The target is a thioesterase domain-containing protein, and the binder is a 120-residue nanobody. The site lies mostly on the target's strands and partly on neighbouring loops, where charged side chains are interspersed with hydrophobic ones. All structures and binding changes described here come from computation, and none has been observed experimentally.

Target sequence: MNAAQVQALIRMGLPMAEDIDFRVERLDERHALARIPFHGKLVRPGGTLSGPTIMALADAAMYAVILGRLGAVEMAVTSNLNINFLSKPRPEDLLAEASILKLGRRQVVCEVGVFSQSNEEDLVAHVTGTYALPL

Starting nanobody: QVQLQESGGGLVQAGGSLRLSCAASGSNISRYNMDWDRQAPGKQRELVATITRFGGIMYADSVKGRFTISRDNAKNTVYLQMNSLKPEDTAVYYCNAIRLRADGGEIEYWGQGTQVTVSS

In silico complex, binder last:
């Protein structure tokens, strides 16, 4: 599946992905680059994106790379997600770069780096996670 | 522009060890996902190991437990420590730097390769 197909599938299947305007910018066999555009409605009092919103972006980015690699595994589900919040996001688009670290028969292990569009080297969050694959 | 130069290849007996180096110039490798690929005569190039710019590491099944990828940002160098070498590890080994661009494109650089030959 290409980036546009994966984006459409995720936004149709996950109402939260539609609500945050989730986008897939780049997709190949091992990586996905995802984005949420900056919207004032997503910002908490104090001018930063919420932790749950950052987690949703990271989770959707992992799902995107898995769909890009495996295709029709829409029944794949998150088994666990570990997130470390490292810095505050800037008031701009937020990007997530997801990578497959292990592709097993029944699970996929991923890593996600989350960063503000203009500040790729200063991580907002680092994420590892596992998706369970259907039989 | 990034230039990648592999070194450390050579002839080694089966069961031996080698350490490959990939020295970079022109940009900081901390910005790139770094791969080691290999190509044996008459075969397709295959991924051996990767280290992401966030520190995640992946190995091909054929080298797990024997090979170790690492990165030294201060020396702008990526390493591949190859232990318990087998004749089937004989190949030209290439270093590759990849960065995903926010506009959906990518930046990619390849080294010239270094020969590894494992005798039985």
């Amino acid at each position: 599946m290409n980036a546009a197909q994966v984006q459409a599938l995720i936004r149709m299947g996950l109402p939260m992905a539609e609500d945050i305007d989730f986008r897939v910018e780049r997709l190949d066999e091992r990586h996905a680059l995802a984005r949420i555009p900056f919207h004032g409605k997503l910002v908490r009092p104090g001018g930063t994106l919420s932790g749950p919103t950052i987690m949703a972006l990271a989770d959707a980015a992992m799902y995107a790379v898995i769909l890009g690699r495996l295709g029709a595994v829409e029944m794949a589900v998150t088994s666990n997600l570990n997130i470390n919040f490292l810095s505050k996001p800037r008031p701009e688009d937020l990007l997530a770069e997801a990578s497959i670290l292990k592709l097993g028969r029944r699970q996929v292990v991923c890593e996600v780096g989350v960063f503000s569009q203009s500040n790729e080297e200063d991580l907002v969050a680092h994420v590892t996670g596992t998706y369970a694959l259907p039989l | 522009q990034v230039q990648l130069q592999e070194s450390g290849g050579g002839l080694v007996q089966a069961g031996g060890s080698l350490r490959l180096s990939c020295a970079a110039s022109g940009s900081n490798i901390s910005r790139y996902n770094m791969d080691w690929d290999r190509q044996a005569p008459g075969k397709q190039r295959e991924l051996v190991a990767t280290i992401t710019r966030f520190g995640g590491i992946m190995y091909a099944d054929s080298v797990k437990g024997r090979f170790t990828i690492s990165r030294d940002n201060a020396k702008n160098t990526v390493y591949l420590q190859m232990n318990s070498l087998k004749p089937e590890d004989t190949a030209v080994y290439y270093c590759n730097a990849i960065r995903l661009r926010a506009d959906g494109g990518e930046i990619e650089y390849w080294g010239q390769g270094t020969q590894v030959t494992v005798s039985s």

Residues are numbered sequentially along each chain, without an antibody numbering scheme. In the starting model, the nanobody's CDR2 meets the target around Glu97 and Glu111, while CDR3 reaches Arg26, His31, Leu33 and Glu120. CDR1 and the framework add contacts, including some with the target's Arg30. Each variant is built from, and compared with, the best design up to that point, called the current lead. Replacements are always in the nanobody.

If arginine 31 to tyrosine and arginine 101 to valine are engineered into the starting design, the target is predicted to find it an essentially unchanged partner. In CDR1, Tyr31 trades the arginine's salt bridge with the target's Glu121 for a hydrogen bond and still rests against that residue. In CDR3, position 101 only grazes the target's Leu33 either way. Neither positive charge appears essential, although opposing effects could cancel. The starting design remains the lead.

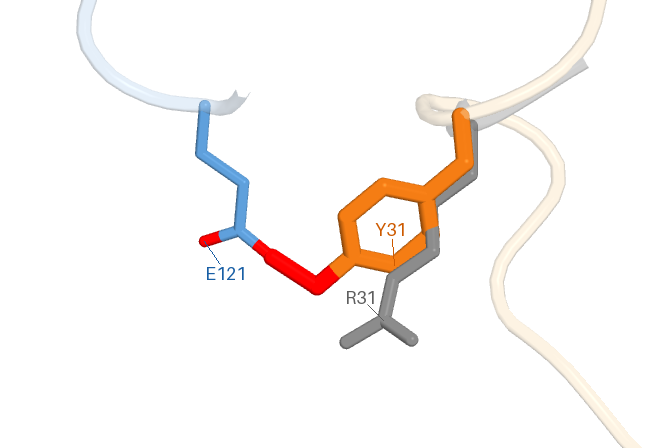
Arginine 31 to tyrosine beside the target's Glu121, with the old side chain in gray, the new one in orange and target residues in blue. In every panel, a dashed line is a polar contact in that particular model; a bond that most other predictions lack is treated as absent in the text.

The predicted outcome of phenylalanine 54 to leucine with isoleucine 98 to valine is a large loss of binding. Phe54, in CDR2, lies against the target's Glu97, Glu111, Gly113, Phe115 and Leu123. Leucine keeps Glu111 and Leu123 and reaches His126, but gives up the rest. In CDR3, Val98 loses the isoleucine's marginal contact with the target's Arg30. This variant cannot separate the two effects, and it is discarded.

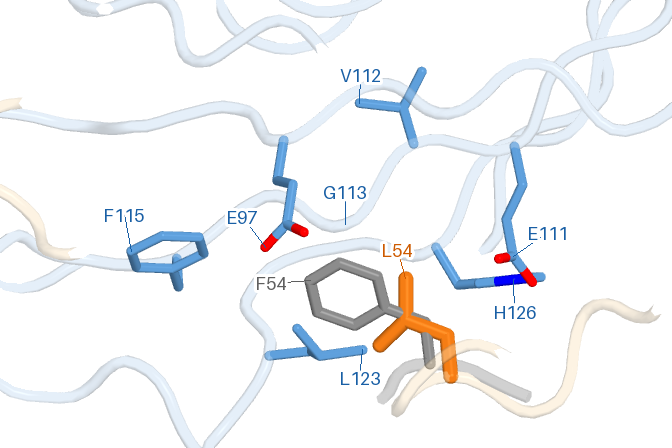
Phenylalanine 54 to leucine among target residues including Glu97, Glu111, Gly113, Phe115, Leu123 and His126.

Introduced alone into the current lead, phenylalanine 54 to leucine severely impairs modelled binding. The same contacts with the target's Glu97, Gly113 and Phe115 disappear, so this replacement is sufficient to account for the preceding loss. Glycine has no side chain, and Gly113 probably leaves a shallow floor that a broad, flat ring covers better than a branched leucine. Phe54 is retained.

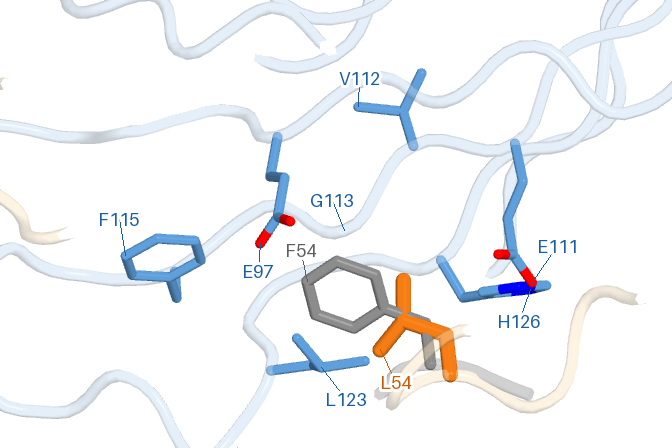
Phenylalanine 54 to leucine, with the target's Gly113 and surrounding residues including Glu97, Glu111, Phe115 and Leu123.

With threonine 50 to proline and phenylalanine 54 to glycine, predicted binding comes out far weaker than for the current lead. No reliable binding arrangement emerges, so the new contacts are unknown. Glycine removes the ring entirely. Thr50 has little contact with the target, only brushing Arg30, but a proline there could distort the strand leading into the CDR2 loop. Neither replacement is kept.

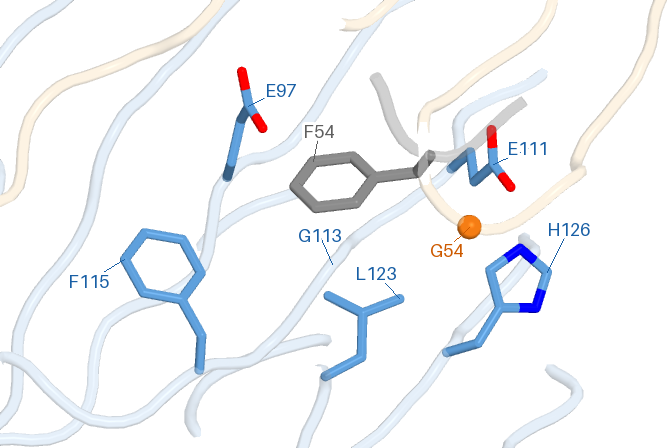
Phenylalanine 54 to glycine, shown with the target's Glu97, Glu111, Gly113, Phe115, Leu123 and His126.

If arginine 53 to leucine and glutamate 106 to tryptophan are built in, the target is expected to find the nanobody a much looser partner. The complex can no longer be modelled with confidence. In the lead, Arg53 of CDR2 forms a salt bridge with the target's Glu97 and a hydrogen bond to the backbone of Glu120. Glu106 of CDR3 pairs with the target's Arg26, although it also sits near the like-charged Asp28. Hydrophobic side chains can form neither salt bridge, and either loss could be responsible. The lead is unchanged.

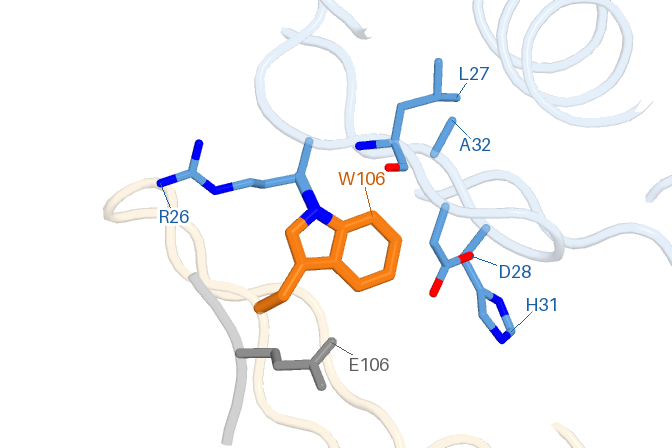
Glutamate 106 to tryptophan near the target's Arg26, Asp28 and His31.

For methionine 58 to alanine with isoleucine 98 to phenylalanine, the computed outcome is an improvement. Ala58, in CDR2, still touches the target's Leu101, so that contact does not need the long methionine. Phe98 settles against the target's His31, whereas isoleucine only skimmed Arg30. Nearby, the nanobody's Leu100 exchanges contact with the target's Glu97 for Ala32, and its Glu106 loses close packing with Arg26. The new ring-to-ring contact is a plausible source of the gain, but neither replacement is tested alone. Both are carried into the new lead.

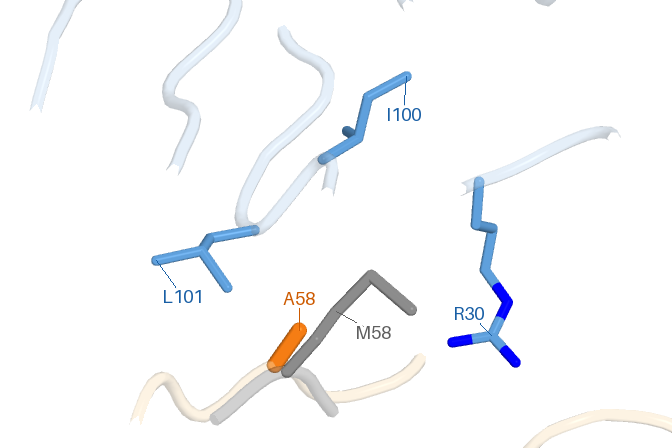
Methionine 58 to alanine near the target's Arg30, Ile100 and Leu101.

Swapped into this lead, leucine 100 to proline and alanine 102 to arginine sharply reduce predicted binding. The nanobody's Leu100 lies against the target's Arg26, His31, Ala32 and Leu33, whereas proline loses His31 and Ala32 and picks up Glu97. Ala102 makes only light contacts, while Arg102 rests on the target's Leu95 and Gln117 and hydrogen bonds to the Gln117 backbone. These additions do not rescue the variant, perhaps because proline constrains CDR3 or because the arginine comes near the target's positively charged Arg35. Both are dropped.

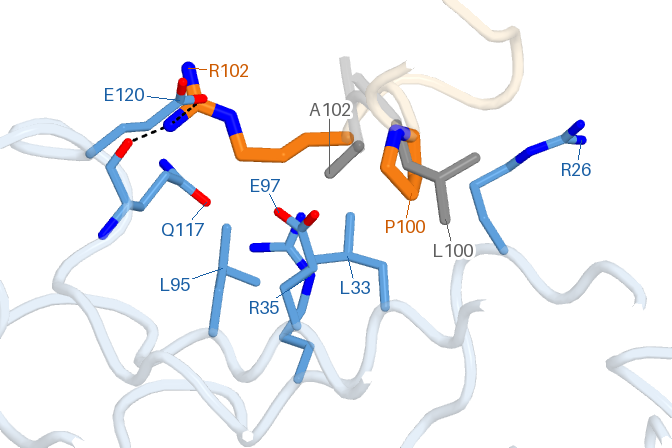
Leucine 100 to proline and alanine 102 to arginine, with target residues including Arg26, Leu33, Arg35, Leu95, Glu97 and Gln117.

With phenylalanine 54 to valine, modelled binding is far weaker than for the current lead. The ring's contacts in this lead are the target's Glu97, Glu111, Gly113 and Leu123, and with valine the nanobody finds no dependable placement. Together with the leucine result, this suggests that hydrophobicity is not enough and that the patch needs the size and shape of the ring. Phe54 stays.

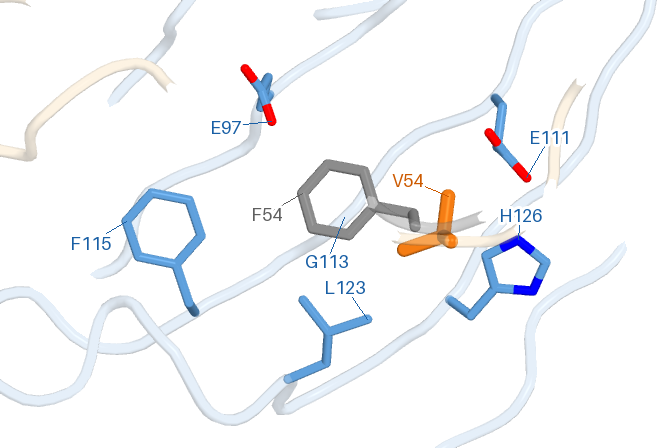
Phenylalanine 54 to valine, shown with target residues including Glu97, Glu111, Gly113 and Leu123.

If threonine 50 to valine and arginine 99 to threonine are introduced, the nanobody is predicted to become a much looser partner. Position 50 remains at the fringe of the target's Arg30. In CDR3, Arg99 forms salt bridges with the target's Glu120 and Glu121, while the short, neutral threonine makes no lasting contact. The nanobody also loses the salt bridge from its Asp35 to Arg30 and the backbone hydrogen bond from its Gly104 to Arg26. Removing the positive charge that faces the acidic loop is the likelier cause, though it is not isolated. The variant is set aside.

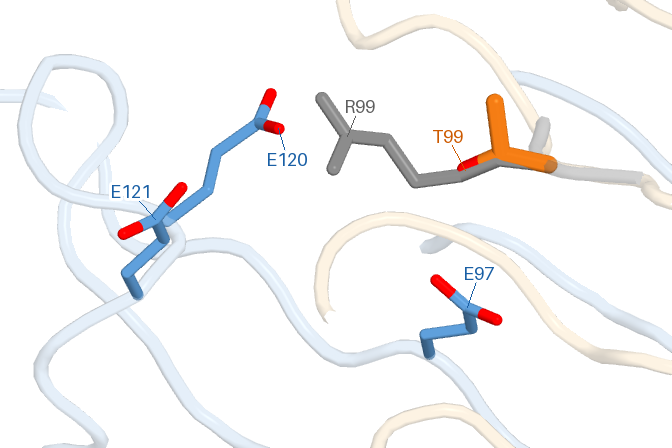
Arginine 99 to threonine near the target's Glu97, Glu120 and Glu121.

The computed result of phenylalanine 54 to leucine with leucine 100 to asparagine is a large loss. Leu54 again leaves the target's Glu97 and Gly113 for His126. Asn100 hydrogen bonds to the target's Arg26 and Glu97 and keeps Leu33, but loses His31 and Ala32, while the nanobody's Ala102 gains contacts with Gln117 and Glu120. Since Leu54 was already very damaging alone, the variant shows only that these new contacts do not compensate. The lead stands.

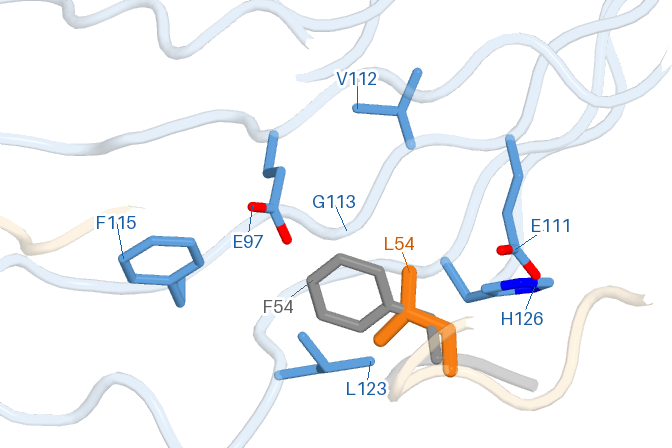
Phenylalanine 54 to leucine beside target residues including Glu97, Glu111, Gly113, Leu123 and His126.

Placed in the current lead, aspartate 35 to glutamate and isoleucine 57 to methionine leave predicted binding about the same. The longer acid in CDR1 preserves the salt bridge with the target's Arg30, which suggests that this pairing tolerates some variation in reach. Position 57, in CDR2, stays at the edge of the target's Leu101. Neither replacement is adopted.

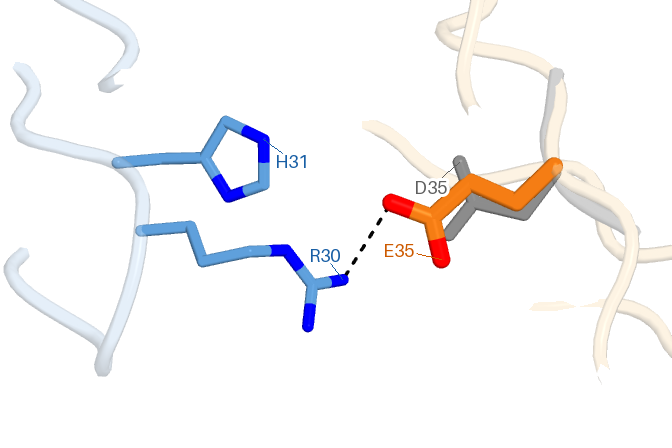
Aspartate 35 to glutamate beside the target's Arg30 and His31.

With arginine 53 to asparagine and glycine 55 to histidine, binding is computed to be far weaker, and the nanobody's position on the target becomes uncertain. Asparagine lacks the charge and length with which Arg53 engages the target's Glu97. Gly55 makes slight contact with the target's Glu111, and a histidine could crowd it or strain the CDR2 turn. Both variants lacking Arg53 thus fare badly, although each carries a second replacement. This pair is discarded.

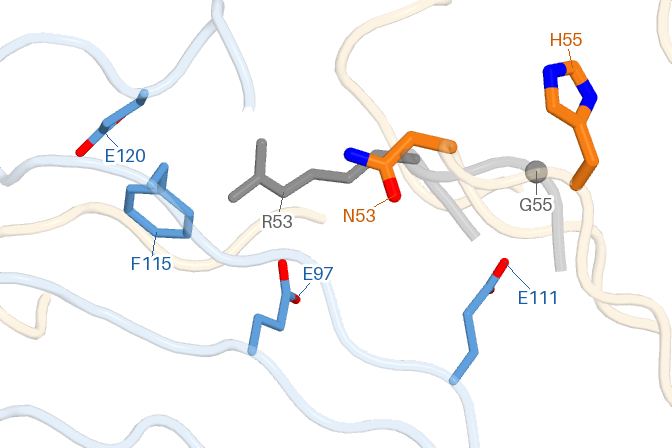
Arginine 53 to asparagine and glycine 55 to histidine, with the target's Glu97, Glu111, Phe115 and Glu120.

If leucine 100 to isoleucine is made alone, the target is expected to find the nanobody a tighter partner. Isoleucine keeps the contacts with the target's Arg26, His31 and Leu33 and exchanges Ala32 for Glu97. The nanobody's Glu106 again lies against Arg26, while its Gly104 loses the hydrogen bond to that residue. Reaching Glu97 is unlikely to be the whole explanation, since proline and asparagine also did so. Branching closer to the backbone may give a better hydrophobic fit while preserving the His31 contact. This variant becomes the lead.

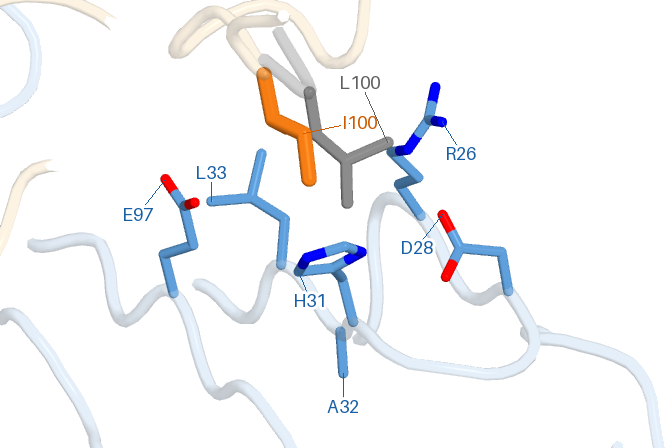
Leucine 100 to isoleucine among the target's Arg26, His31, Ala32, Leu33 and Glu97.

The predicted outcome of glycine 56 to histidine with isoleucine 100 to lysine is a large loss, with no trustworthy model of the complex. In CDR2, the Gly56 backbone hydrogen bonds to the target's Glu111, an approach that a bulky side chain could disturb. Lysine at position 100 might pair with the target's Glu97, but it would also bring a positive charge next to Arg26 and the nonpolar Leu33. Either replacement could be the cause, and neither is kept.

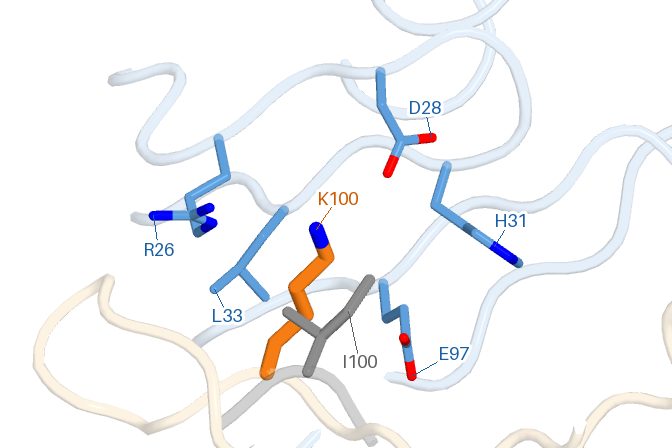
Isoleucine 100 to lysine, shown with target residues including Arg26, His31, Leu33 and Glu97.

Swapped into the current lead, isoleucine 57 to leucine and arginine 101 to leucine boost predicted binding. Both positions remain peripheral, with 57 just reaching the target's Leu101 and 101 just reaching its Leu33. The backbone hydrogen bond from the nanobody's Gly104 to the target's Arg26 returns, but the direct contacts of the replaced residues do not explain the gain. Loss of the arginine's charge is not an obvious answer either, since the variant with Val101 showed no benefit. Both leucines are carried forward.

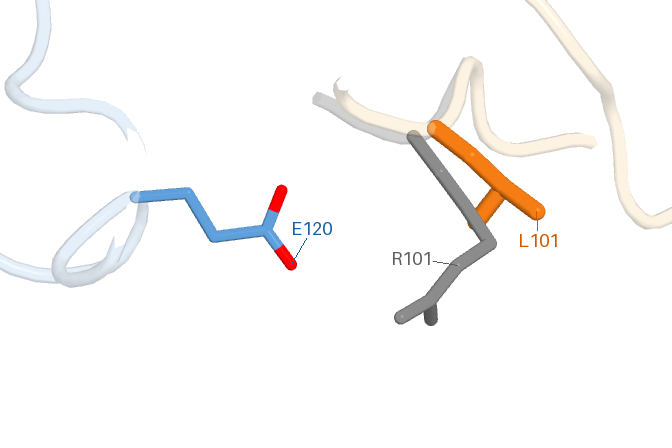
Arginine 101 to leucine, shown with the target's Glu120.

With aspartate 103 to serine, modelled binding comes out about equal to that of the current lead. This CDR3 position has only a glancing contact with the target's Glu25 before and after. Removing a negative charge near an acid might seem useful, but the interaction is probably too weak to matter. Asp103 is retained.

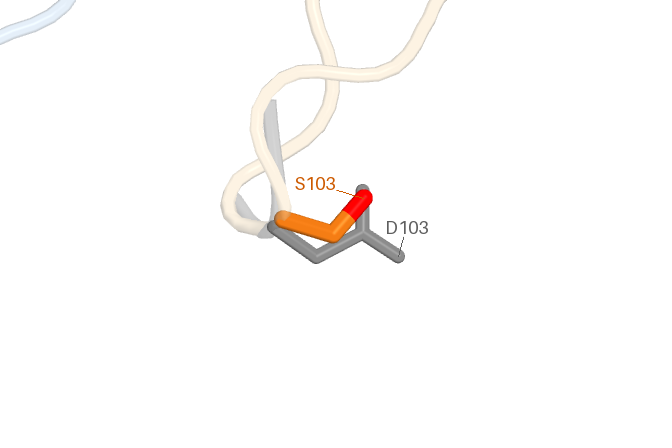
Aspartate 103 to serine, with no target residue close enough to be drawn.

The best design overall carries isoleucine 57 to leucine, methionine 58 to alanine, isoleucine 98 to phenylalanine, leucine 100 to isoleucine and arginine 101 to leucine. It is predicted to bind far better than the starting nanobody, and its interface is modelled with confidence.

Final nanobody: QVQLQESGGGLVQAGGSLRLSCAASGSNISRYNMDWDRQAPGKQRELVATITRFGGLAYADSVKGRFTISRDNAKNTVYLQMNSLKPEDTAVYYCNAFRILADGGEIEYWGQGTQVTVSS

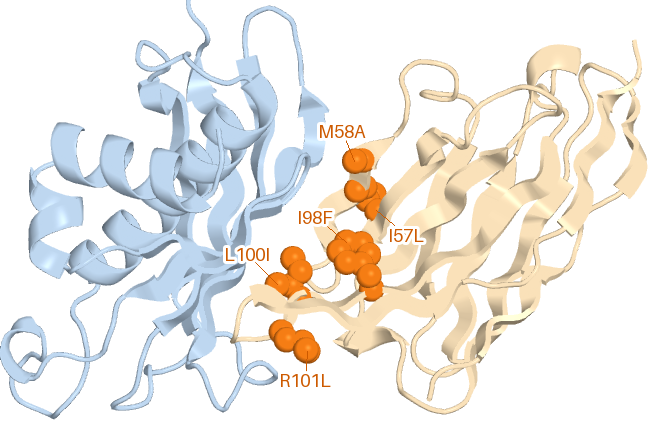
The final complex, with the target in pale blue, the nanobody in pale orange and the side chains that differ from the start as orange spheres.

The predictions favor a binder with two well-fitted hydrophobic contacts surrounded by complementary charges. The clearest requirement is phenylalanine at position 54, over the target's Gly113 and Leu123, where leucine or valine alone is very costly. The other contact is position 100, against the target's Arg26, His31 and Leu33, where isoleucine outperforms leucine. Phe98 beside the target's His31 and a small residue at position 58 are favored as a pair, as are leucines at 57 and 101.

Around this core, the models support keeping the binder's Arg53 and Arg99 opposite the target's Glu97 and Glu120, and acids at 35 and 106 opposite its Arg30 and Arg26. Positions 31 and 103 appear more tolerant. The predictions argue against shrinking the ring at 54 and, less firmly because these replacements came in pairs, against removing the charges at 53, 99 or 106, enlarging the glycines at 55 and 56, placing proline at 50, or placing proline or lysine at 100.